The binder covers a patch of a Vibrio metallophosphoesterase where helices meet loops. The helices offer aromatic rings, a methionine, lysines and asparagines, while the loops bring histidines, arginines and an aspartate. A 67-residue minibinder meets this surface with its strands and loops.

Target sequence: MNKINKSYNIMMYDLFNRNHLGNDYFVGDIHGEYELLILLLSHINFDIKKDRLFSVGDLCDRGPKSIECIELAKSNWFFPVIGNHESFILDFKNENIYAKKNWIMNGGSWWFDLGEDKQQELKNIINENFTLSLEVKTKFGNVGLVHSYYPYLEWPITKIETSQIDTKKILWNRNLDQRNIAGLDLLITGHTPINTPNYNGFNLNIDTGSGHQPSEKIYKPSLTICTLSDSEFNFFSACCGDVSEHKLKVK

Starting binder sequence: MTVKERLEKKVEEIKEETGSKAKLIEFEELWAIAIYDPQINEYYTLVYSKDGILKGRYLSDQEIDFD

Computed backbone of the complex, before any changes:
Amino acid sequence: MNKINKSYNIMMYDLFNRNHLGNDYFVGDIHGEYELLILLLSHINFDIKKDRLFSVGDLCDRGPKSIECIELAKSNWFFPVIGNHESFILDFKNENIYAKKNWIMNGGSWWFDLGEDKQQELKNIINENFTLSLEVKTKFGNVGLVHSYYPYLEWPITKIETSQIDTKKILWNRNLDQRNIAGLDLLITGHTPINTPNYNGFNLNIDTGSGHQPSEKIYKPSLTICTLSDSEFNFFSACCGDVSEHKLKVK
Amino acid sequence: MTVKERLEKKVEEIKEETGSKAKLIEFEELWAIAIYDPQINEYYTLVYSKDGILKGRYLSDQEIDFD
């Protein structure tokens, strides 16, 4: 029986066994950069019949094609955890003009251009297809995904008493120094944009600033996809119509 | 004091008391103070009604130019 997160009415956890048909890929925060994602999938020759794409969430806000990115979650090859920007959609109450302004300041203006039927359709897609966490069995080992932070010592989250689950911390906390969690070999997260993927020996952050404008902090925003072998990570990053690749040997 | 003057004073209090970066932003129907607190590595916004009453504290991840 699947456990449901009461705050957002989504599944708490999903488990994906090893893919014997094709490859698994992991993507950072997309933030409406649908065309960058299509460029990356084309570059790696992604096969929607064999391959799987796992997302750390934040498909929407900032970039130009939030609807298209959320709609990918209906497919049988794209598997997102919920991000804090999807929580804006689920939390928003129409009467709260103050919360509306905060969301707009965070790139959410596109939502308020939609009719009510479309808004409800997108909420349904999120409730039905996003999870709070997920796990993938891979050649590298057991790989977990949450949007930003996993504050517990044991995996999976279904072992944690419901009253102890702090969903806000899982979606919003900016701790980049996450430690070993019993039951996992790798934790992949996003949320905090960085110039290049960061791996501390357990936690891999793959949010390279998709949807952001260039700044002193993030000088070349990009969308990054990662694939894993038993001993290295391979990264593909899209910016400005181009894809770059680099590898990190981890064993 | 005007609402703006009161909220600018609040900005300076936040900076001094917590070491945060903060900036007052005026909108047509409300005010916002955008804040970055380096002690907890958190972005948040204090949102006020037009007449200067605090209406909410909201988490944020939009980087604001505080200068």

Nothing here rests on binding measurements: every structure and outcome is a prediction. Each round mutates the running best and is compared with it, and all mutations are in the binder.

## Round 1: Position 41

What does N41M do in the binder's third strand? The calculation disfavors it. The asparagine packs against target R174 and hydrogen-bonds to its backbone. Methionine has no amide to offer, and the residue instead pairs backbone to backbone with R174 and rests on target N175. Binder T45 also loses its hydrogen bond to target N102, suggesting a shift that spreads along the strand.

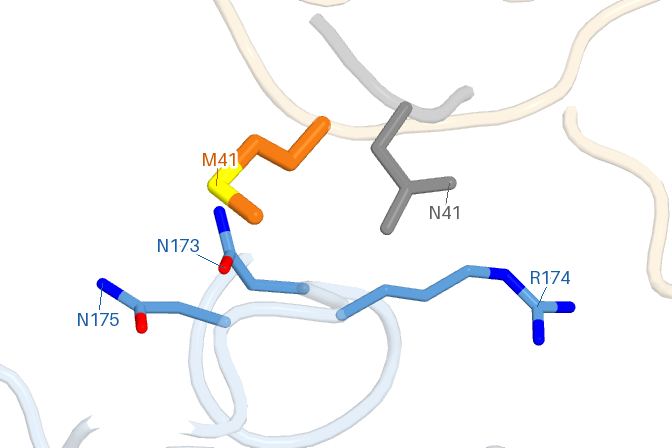
N41M beside target N173, R174 and N175, with the old side chain gray, the new one orange and target residues blue. Only one of the repeated predictions is pictured each time, with dashes for its possible hydrogen bonds; the discussion ignores those that don't recur across predictions.

## Round 2: Two loop acids

How does E29D+E63D fare? It is favored by the calculation and becomes the running best. Both mutations shorten a side chain while keeping its charge. Position 29, previously without a steady contact, now grazes target K101, and position 63 trades a faint touch on target K217 for one on S215. Such marginal contacts do not explain the gain.

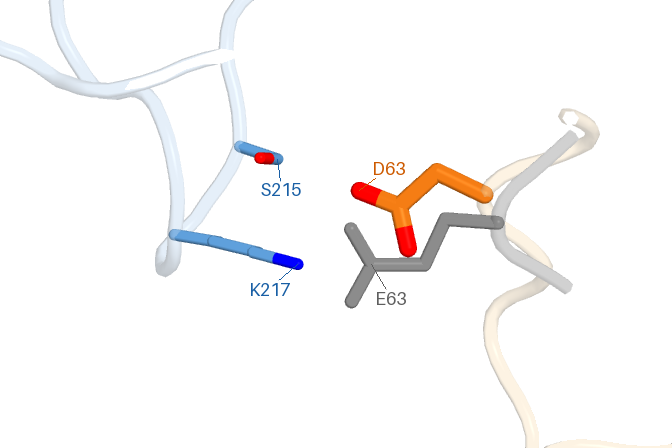
E63D with target S215 and K217.

## Round 3: Positions 49, 55, 58 and 61

What follows from S49D+K55E+Y58W+D61I? The calculation strongly disfavors the combination. The variant cannot be placed reliably on the target, so only the old contacts offer clues. Binder K55 and Y58 lie against target Y98, while binder D61 hydrogen-bonds to target N84 and H85 and forms a salt bridge with R174. Isoleucine cannot supply those polar interactions, a plausible cost, though the other mutations may contribute.

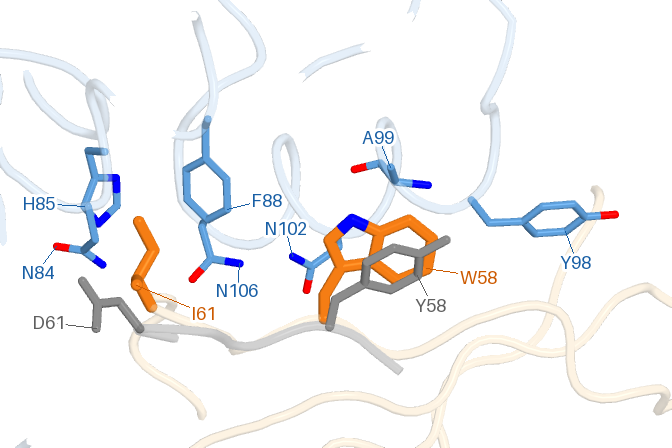
D61I and Y58W, laid onto the earlier design's pose, with target N84, H85, Y98, A99 and N102.

## Round 4: Positions 16, 27, 49 and 62

Where does E16K+F27L+S49T+Q62P leave the design? Behind the running best, as the calculation disfavors it. Leucine at 27 keeps target M105 but loses the phenylalanine's contact with K101. Proline at 62 gives up the glutamine's packing on M105 and its backbone hydrogen bond to target N106. Either loss could matter, while positions 16 and 49 show no change in contacts.

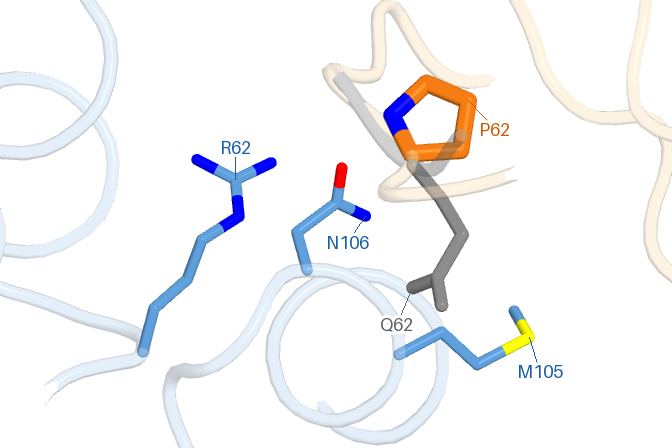
Q62P near target R62, M105 and N106.

## Round 5: Position 47

What happens with V47F in the third strand? The calculation favors it, and it is carried forward. Valine reaches only target Y98, whereas phenylalanine lies against Y98, K101, N102 and M105. The broad ring probably covers helix surface that valine leaves open, outweighing the hydrogen bonds lost between binder T45 and target N102 and between binder Y58 and the backbone of target A99.

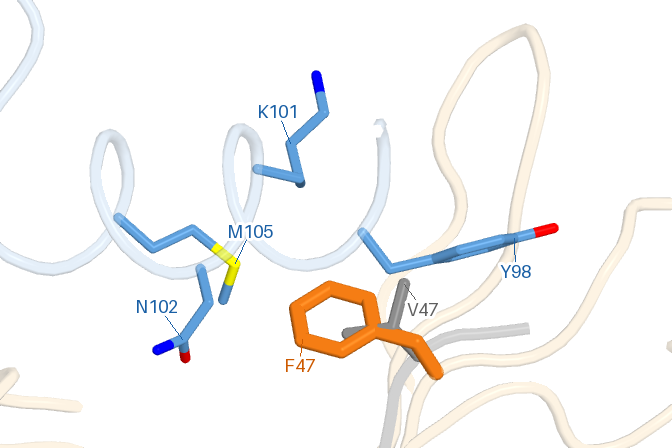
V47F among target Y98, K101, N102 and M105.

## Round 6: Position 59

How is L59G, in the fourth strand, received? It is disfavored by the calculation. Glycine keeps the backbone hydrogen bond to target N102 but loses leucine's packing on K168 and W172. Binder E42 now touches W172, yet an acid is probably a poor substitute for a hydrophobic side chain against tryptophan and the carbon chain of lysine.

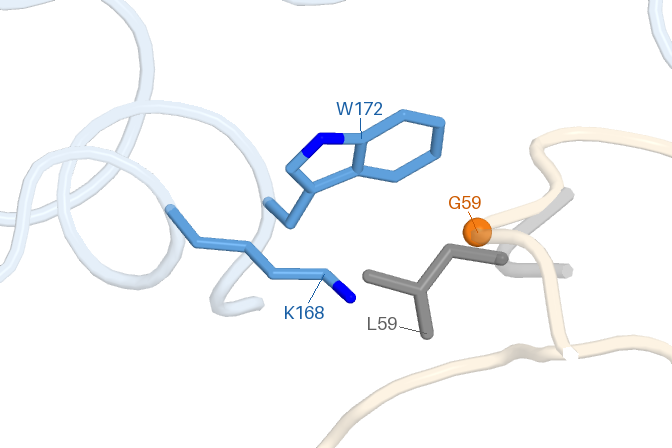
L59G beside target K168 and W172.

## Round 7: Positions 30 and 41

What comes of L30R+N41F? The calculation disfavors the pair. Arginine at 30 still rests on target Y98 and K101, but puts a positive charge beside that lysine, and binder F27 and F47 both lose contact with it. Phenylalanine at 41, like methionine earlier, cannot make the side-chain hydrogen bond to target R174. Both are plausible costs.

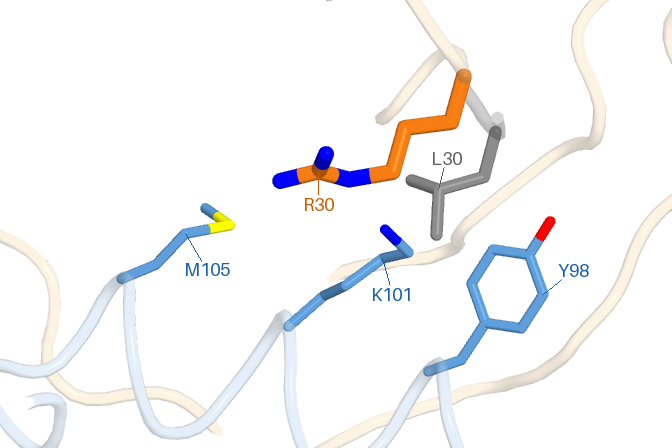
L30R with target Y98, K101 and M105.

## Round 8: Positions 25 and 62

Which way does I25L+Q62G move the design? Forward: the calculation favors it, making it the running best. Position 25 only brushes target M105 with either side chain. Glycine at 62 surrenders the glutamine's packing and backbone hydrogen bond, but its neighbors gain: binder S60 makes a backbone hydrogen bond to target R174, D63 forms a salt bridge with target R62, and I64 settles on M105. Glycine's flexibility may allow a loop shape that proline would not, although its effect is not separated from that of I25L.

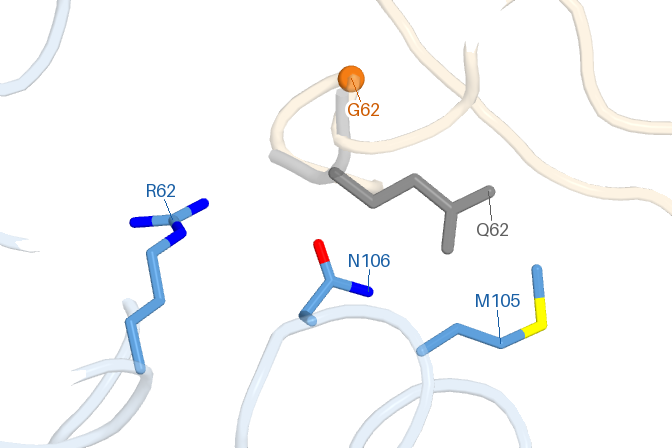
Q62G near target R62, M105 and N106.

## Round 9: Position 64

What does the loop mutation I64V change? The calculation is essentially indifferent, and the running best stays. Valine is one carbon shorter and only skims target M105, where isoleucine packs against it. That contact apparently contributes little.

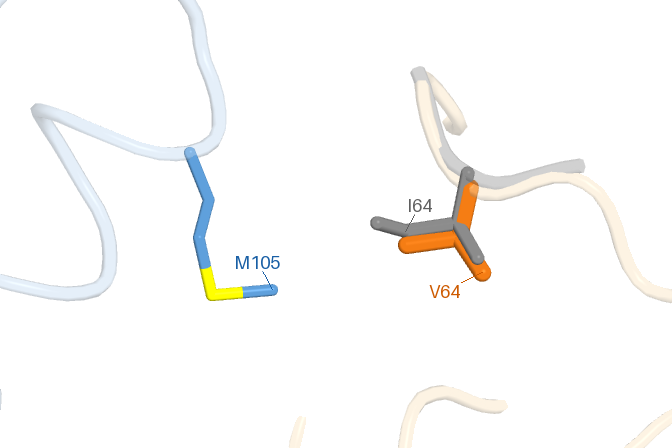
I64V beside target M105.

## Round 10: Two aromatic residues

How does Y44F+F66Y compare? It comes out about level in the calculation and is not kept. One ring in the third strand loses a hydroxyl and one in the tail gains it. Neither holds a steady contact with the target before or after, which fits the outcome.

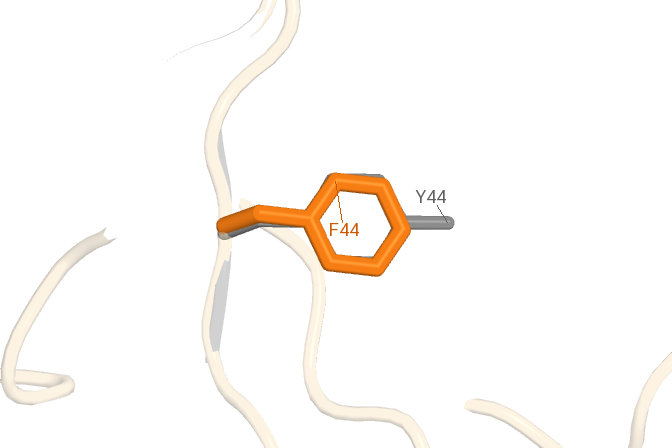
Y44F, with no target residue close enough to be drawn.

## Round 11: Positions 41 and 63

What is the effect of N41K+D63E? This pair is disfavored by the calculation. Lysine at 41 loses the hydrogen bond to target R174 and hardly meets that residue, perhaps because both are positive. Glutamate at 63 keeps the salt bridge to target R62, but binder S60 loses its bond to R174 and I64 its packing on M105. Position 41 is suspect, given round 1, though the longer acid may also unsettle the loop.

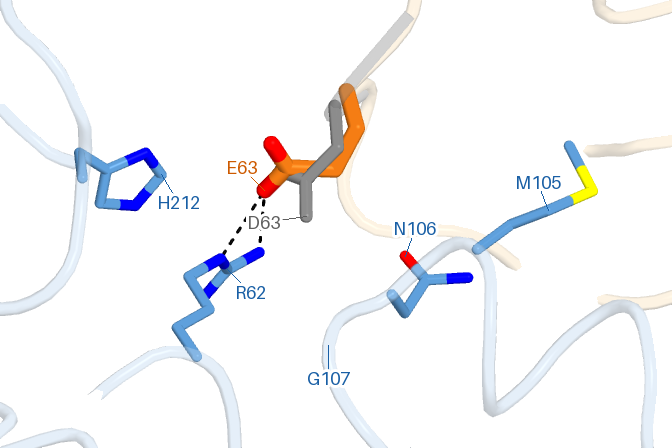
D63E with target R62, M105, N106 and H212.

## Round 12: Positions 30 and 58

How does the design respond to L30N+Y58R? The calculation disfavors it by a wide margin. Asparagine at 30 retains its contacts and adds a hydrogen bond to target K101, while binder F27 loses that lysine. Arginine at 58 preserves the tyrosine's hydrogen bond to target N96 but no longer packs on Y98. Polar contacts seem unable to replace hydrophobic and aromatic cover here.

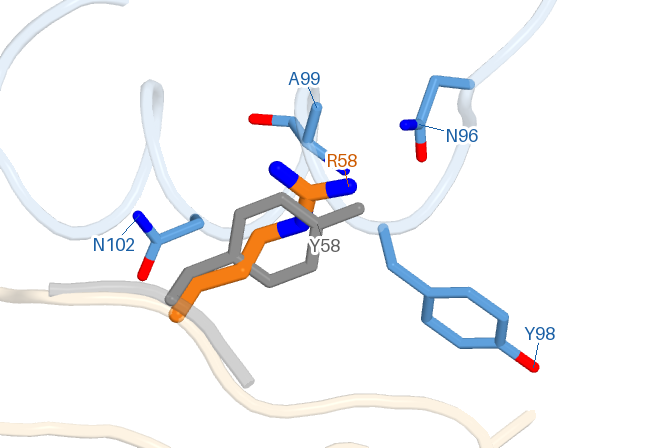
Y58R among target N96, Y98, A99 and N102.

## Round 13: Two valines

What does Y48V+L59V bring? A large setback, strongly disfavored by the calculation. Position 48 loses only a glancing contact with target Y98. Valine at 59 still meets target W172 but falls short of K168, and binder S60 loses its bond to R174. Since even glycine at 59 cost less against an earlier running best, removing Y48 may also hurt, perhaps within the binder's own fold.

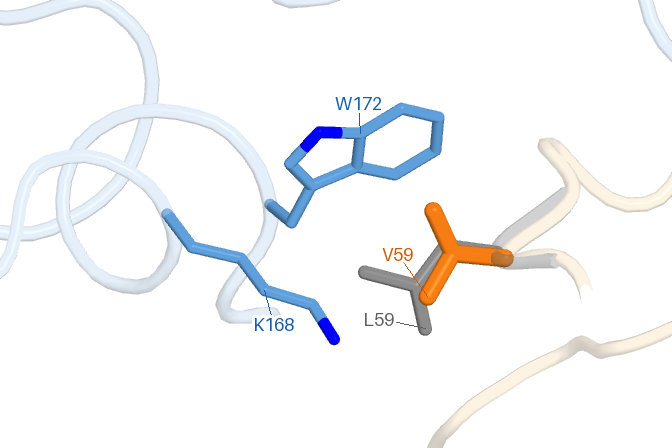
L59V beside target K168 and W172.

## Round 14: Positions 45, 49, 64 and 66

How does T45N+S49N+I64V+F66Y turn out? The calculation favors the set, and all four mutations enter the running best. Threonine at 45 only grazes target N102 and M105, whereas asparagine hydrogen-bonds to N102, restoring a link lost in round 5. Position 49 still just brushes target Y98, V64 loosens from M105, and Y66 has no steady contact. With I64V and F66Y having appeared in neutral rounds, T45N is the likeliest contributor, though it is never tested alone.

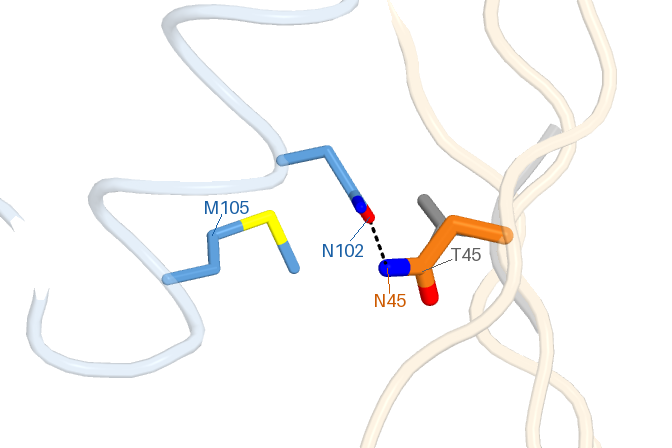
T45N with target N102 and M105.

## Round 15: Positions 30 and 59

What results from L30K+L59F? The calculation disfavors this variant. Lysine at 30 leaves target K101 for I97 while keeping Y98, possibly through charge repulsion. Phenylalanine at 59 touches target W172 but misses K168, as valine did, and binder F47 loses contact with target M105. Leucine's shape, more than bulk, may be what suits position 59.

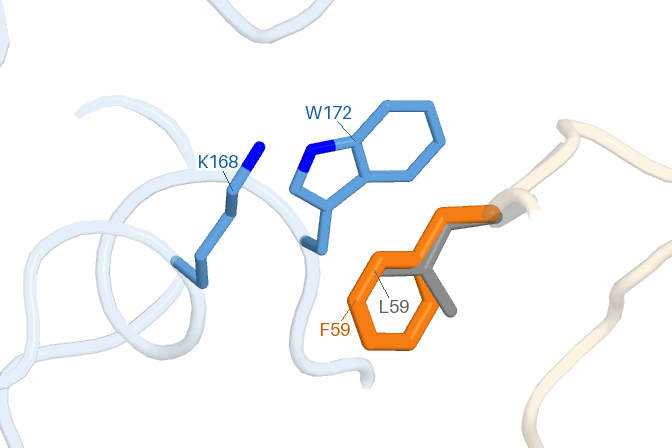
L59F beside target K168 and W172.

## Round 16: Positions 27 and 63

Where does F27K+D63E land? Far behind, heavily disfavored by the calculation. In the first strand, phenylalanine packs against target K101, whereas lysine abandons it and merely grazes M105. Glutamate at 63 again keeps its salt bridge with target R62. The lost ring and added positive charge look like the main cost, but D63E cannot be cleared.

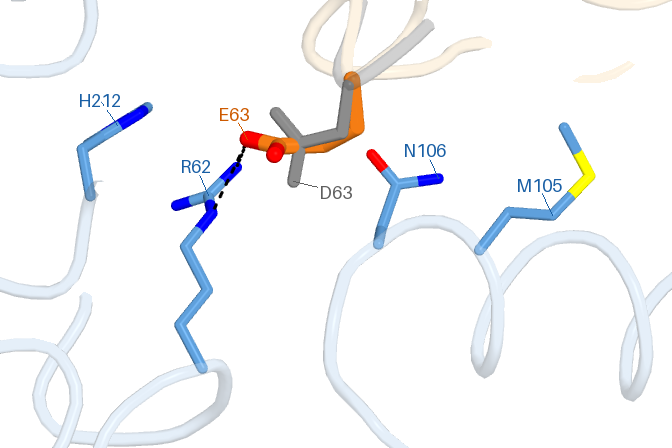
D63E with target R62, M105, N106 and H212.

## Round 17: Positions 30, 41, 58 and 61

What happens under L30F+N41G+Y58V+D61Y? The calculation strongly disfavors it. No dependable binding arrangement emerges, so the new contacts are unknown. The mutations replace L30 and Y58, which flank target Y98, remove the amide that holds R174, and take away D61's salt bridges to target R62 and R174. As in round 3, positions 58 and 61 change together, and no single cause can be assigned.

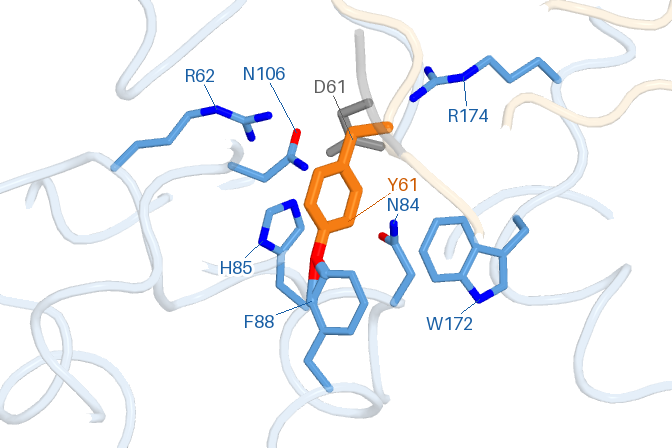
D61Y with target R62, N84, H85, N106 and R174.

## Round 18: Positions 30 and 58

How does L30K+Y58H fare? It is sharply disfavored by the calculation. Lysine at 30 again moves from target K101 to I97. Histidine at 58 keeps target A99 and N102 but loses both the packing on Y98 and the hydrogen bond to N96. The drop exceeds that of round 15, which shares L30K, suggesting that tyrosine's larger ring and hydroxyl matter.

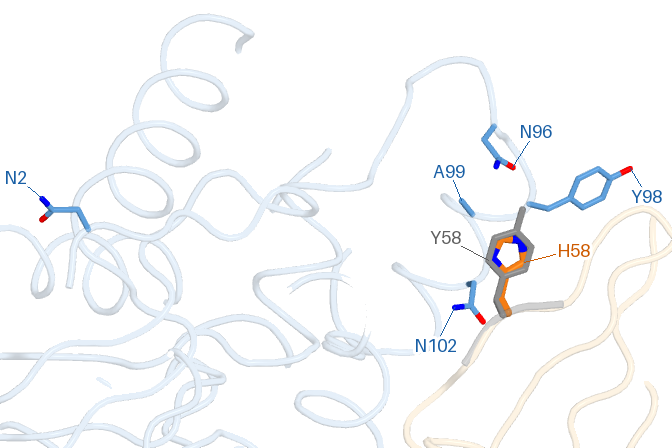
Y58H among target N96, Y98, A99 and N102.

## The resulting design

The overall best comes from round 14 and carries I25L+E29D+T45N+V47F+S49N+Q62G+E63D+I64V+F66Y. The calculation strongly favors it over the start and predicts its interface with confidence.

Final binder sequence: MTVKERLEKKVEEIKEETGSKAKLLEFEDLWAIAIYDPQINEYYNLFYNKDGILKGRYLSDGDVDYD

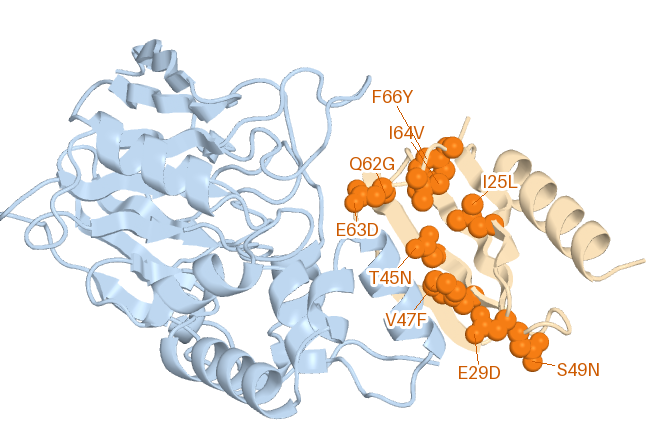
The final complex, with the target pale blue, the binder pale orange and side chains that differ from the start as orange spheres.

## What this target wants

The predictions favor hydrophobic and aromatic cover over target Y98, K101, N102 and M105, supplied by binder F27, L30, F47 and Y58. They also favor leucine at binder position 59, against target K168 and W172. The clearest evidence concerns positions 47 and 59, each mutated alone.

Around this cover, they favor short polar side chains: binder N41 for the backbone of target R174, and probably N45 for target N102. In the binder's loop, S60 bonds to target N106 and R174, D61 engages N84, H85, R62 and R174 despite the nearby target D58, and D63 pairs with target R62. Glycine at binder position 62 appears to suit this arrangement.

The predictions argue against positive side chains at binder positions 27 and 30 near target K101, against replacing N41 or L59, and against giving up Y58 or D61, although several of these lessons come only from combined mutations. Conservative changes at binder positions 44, 64 and 66 appear to matter little.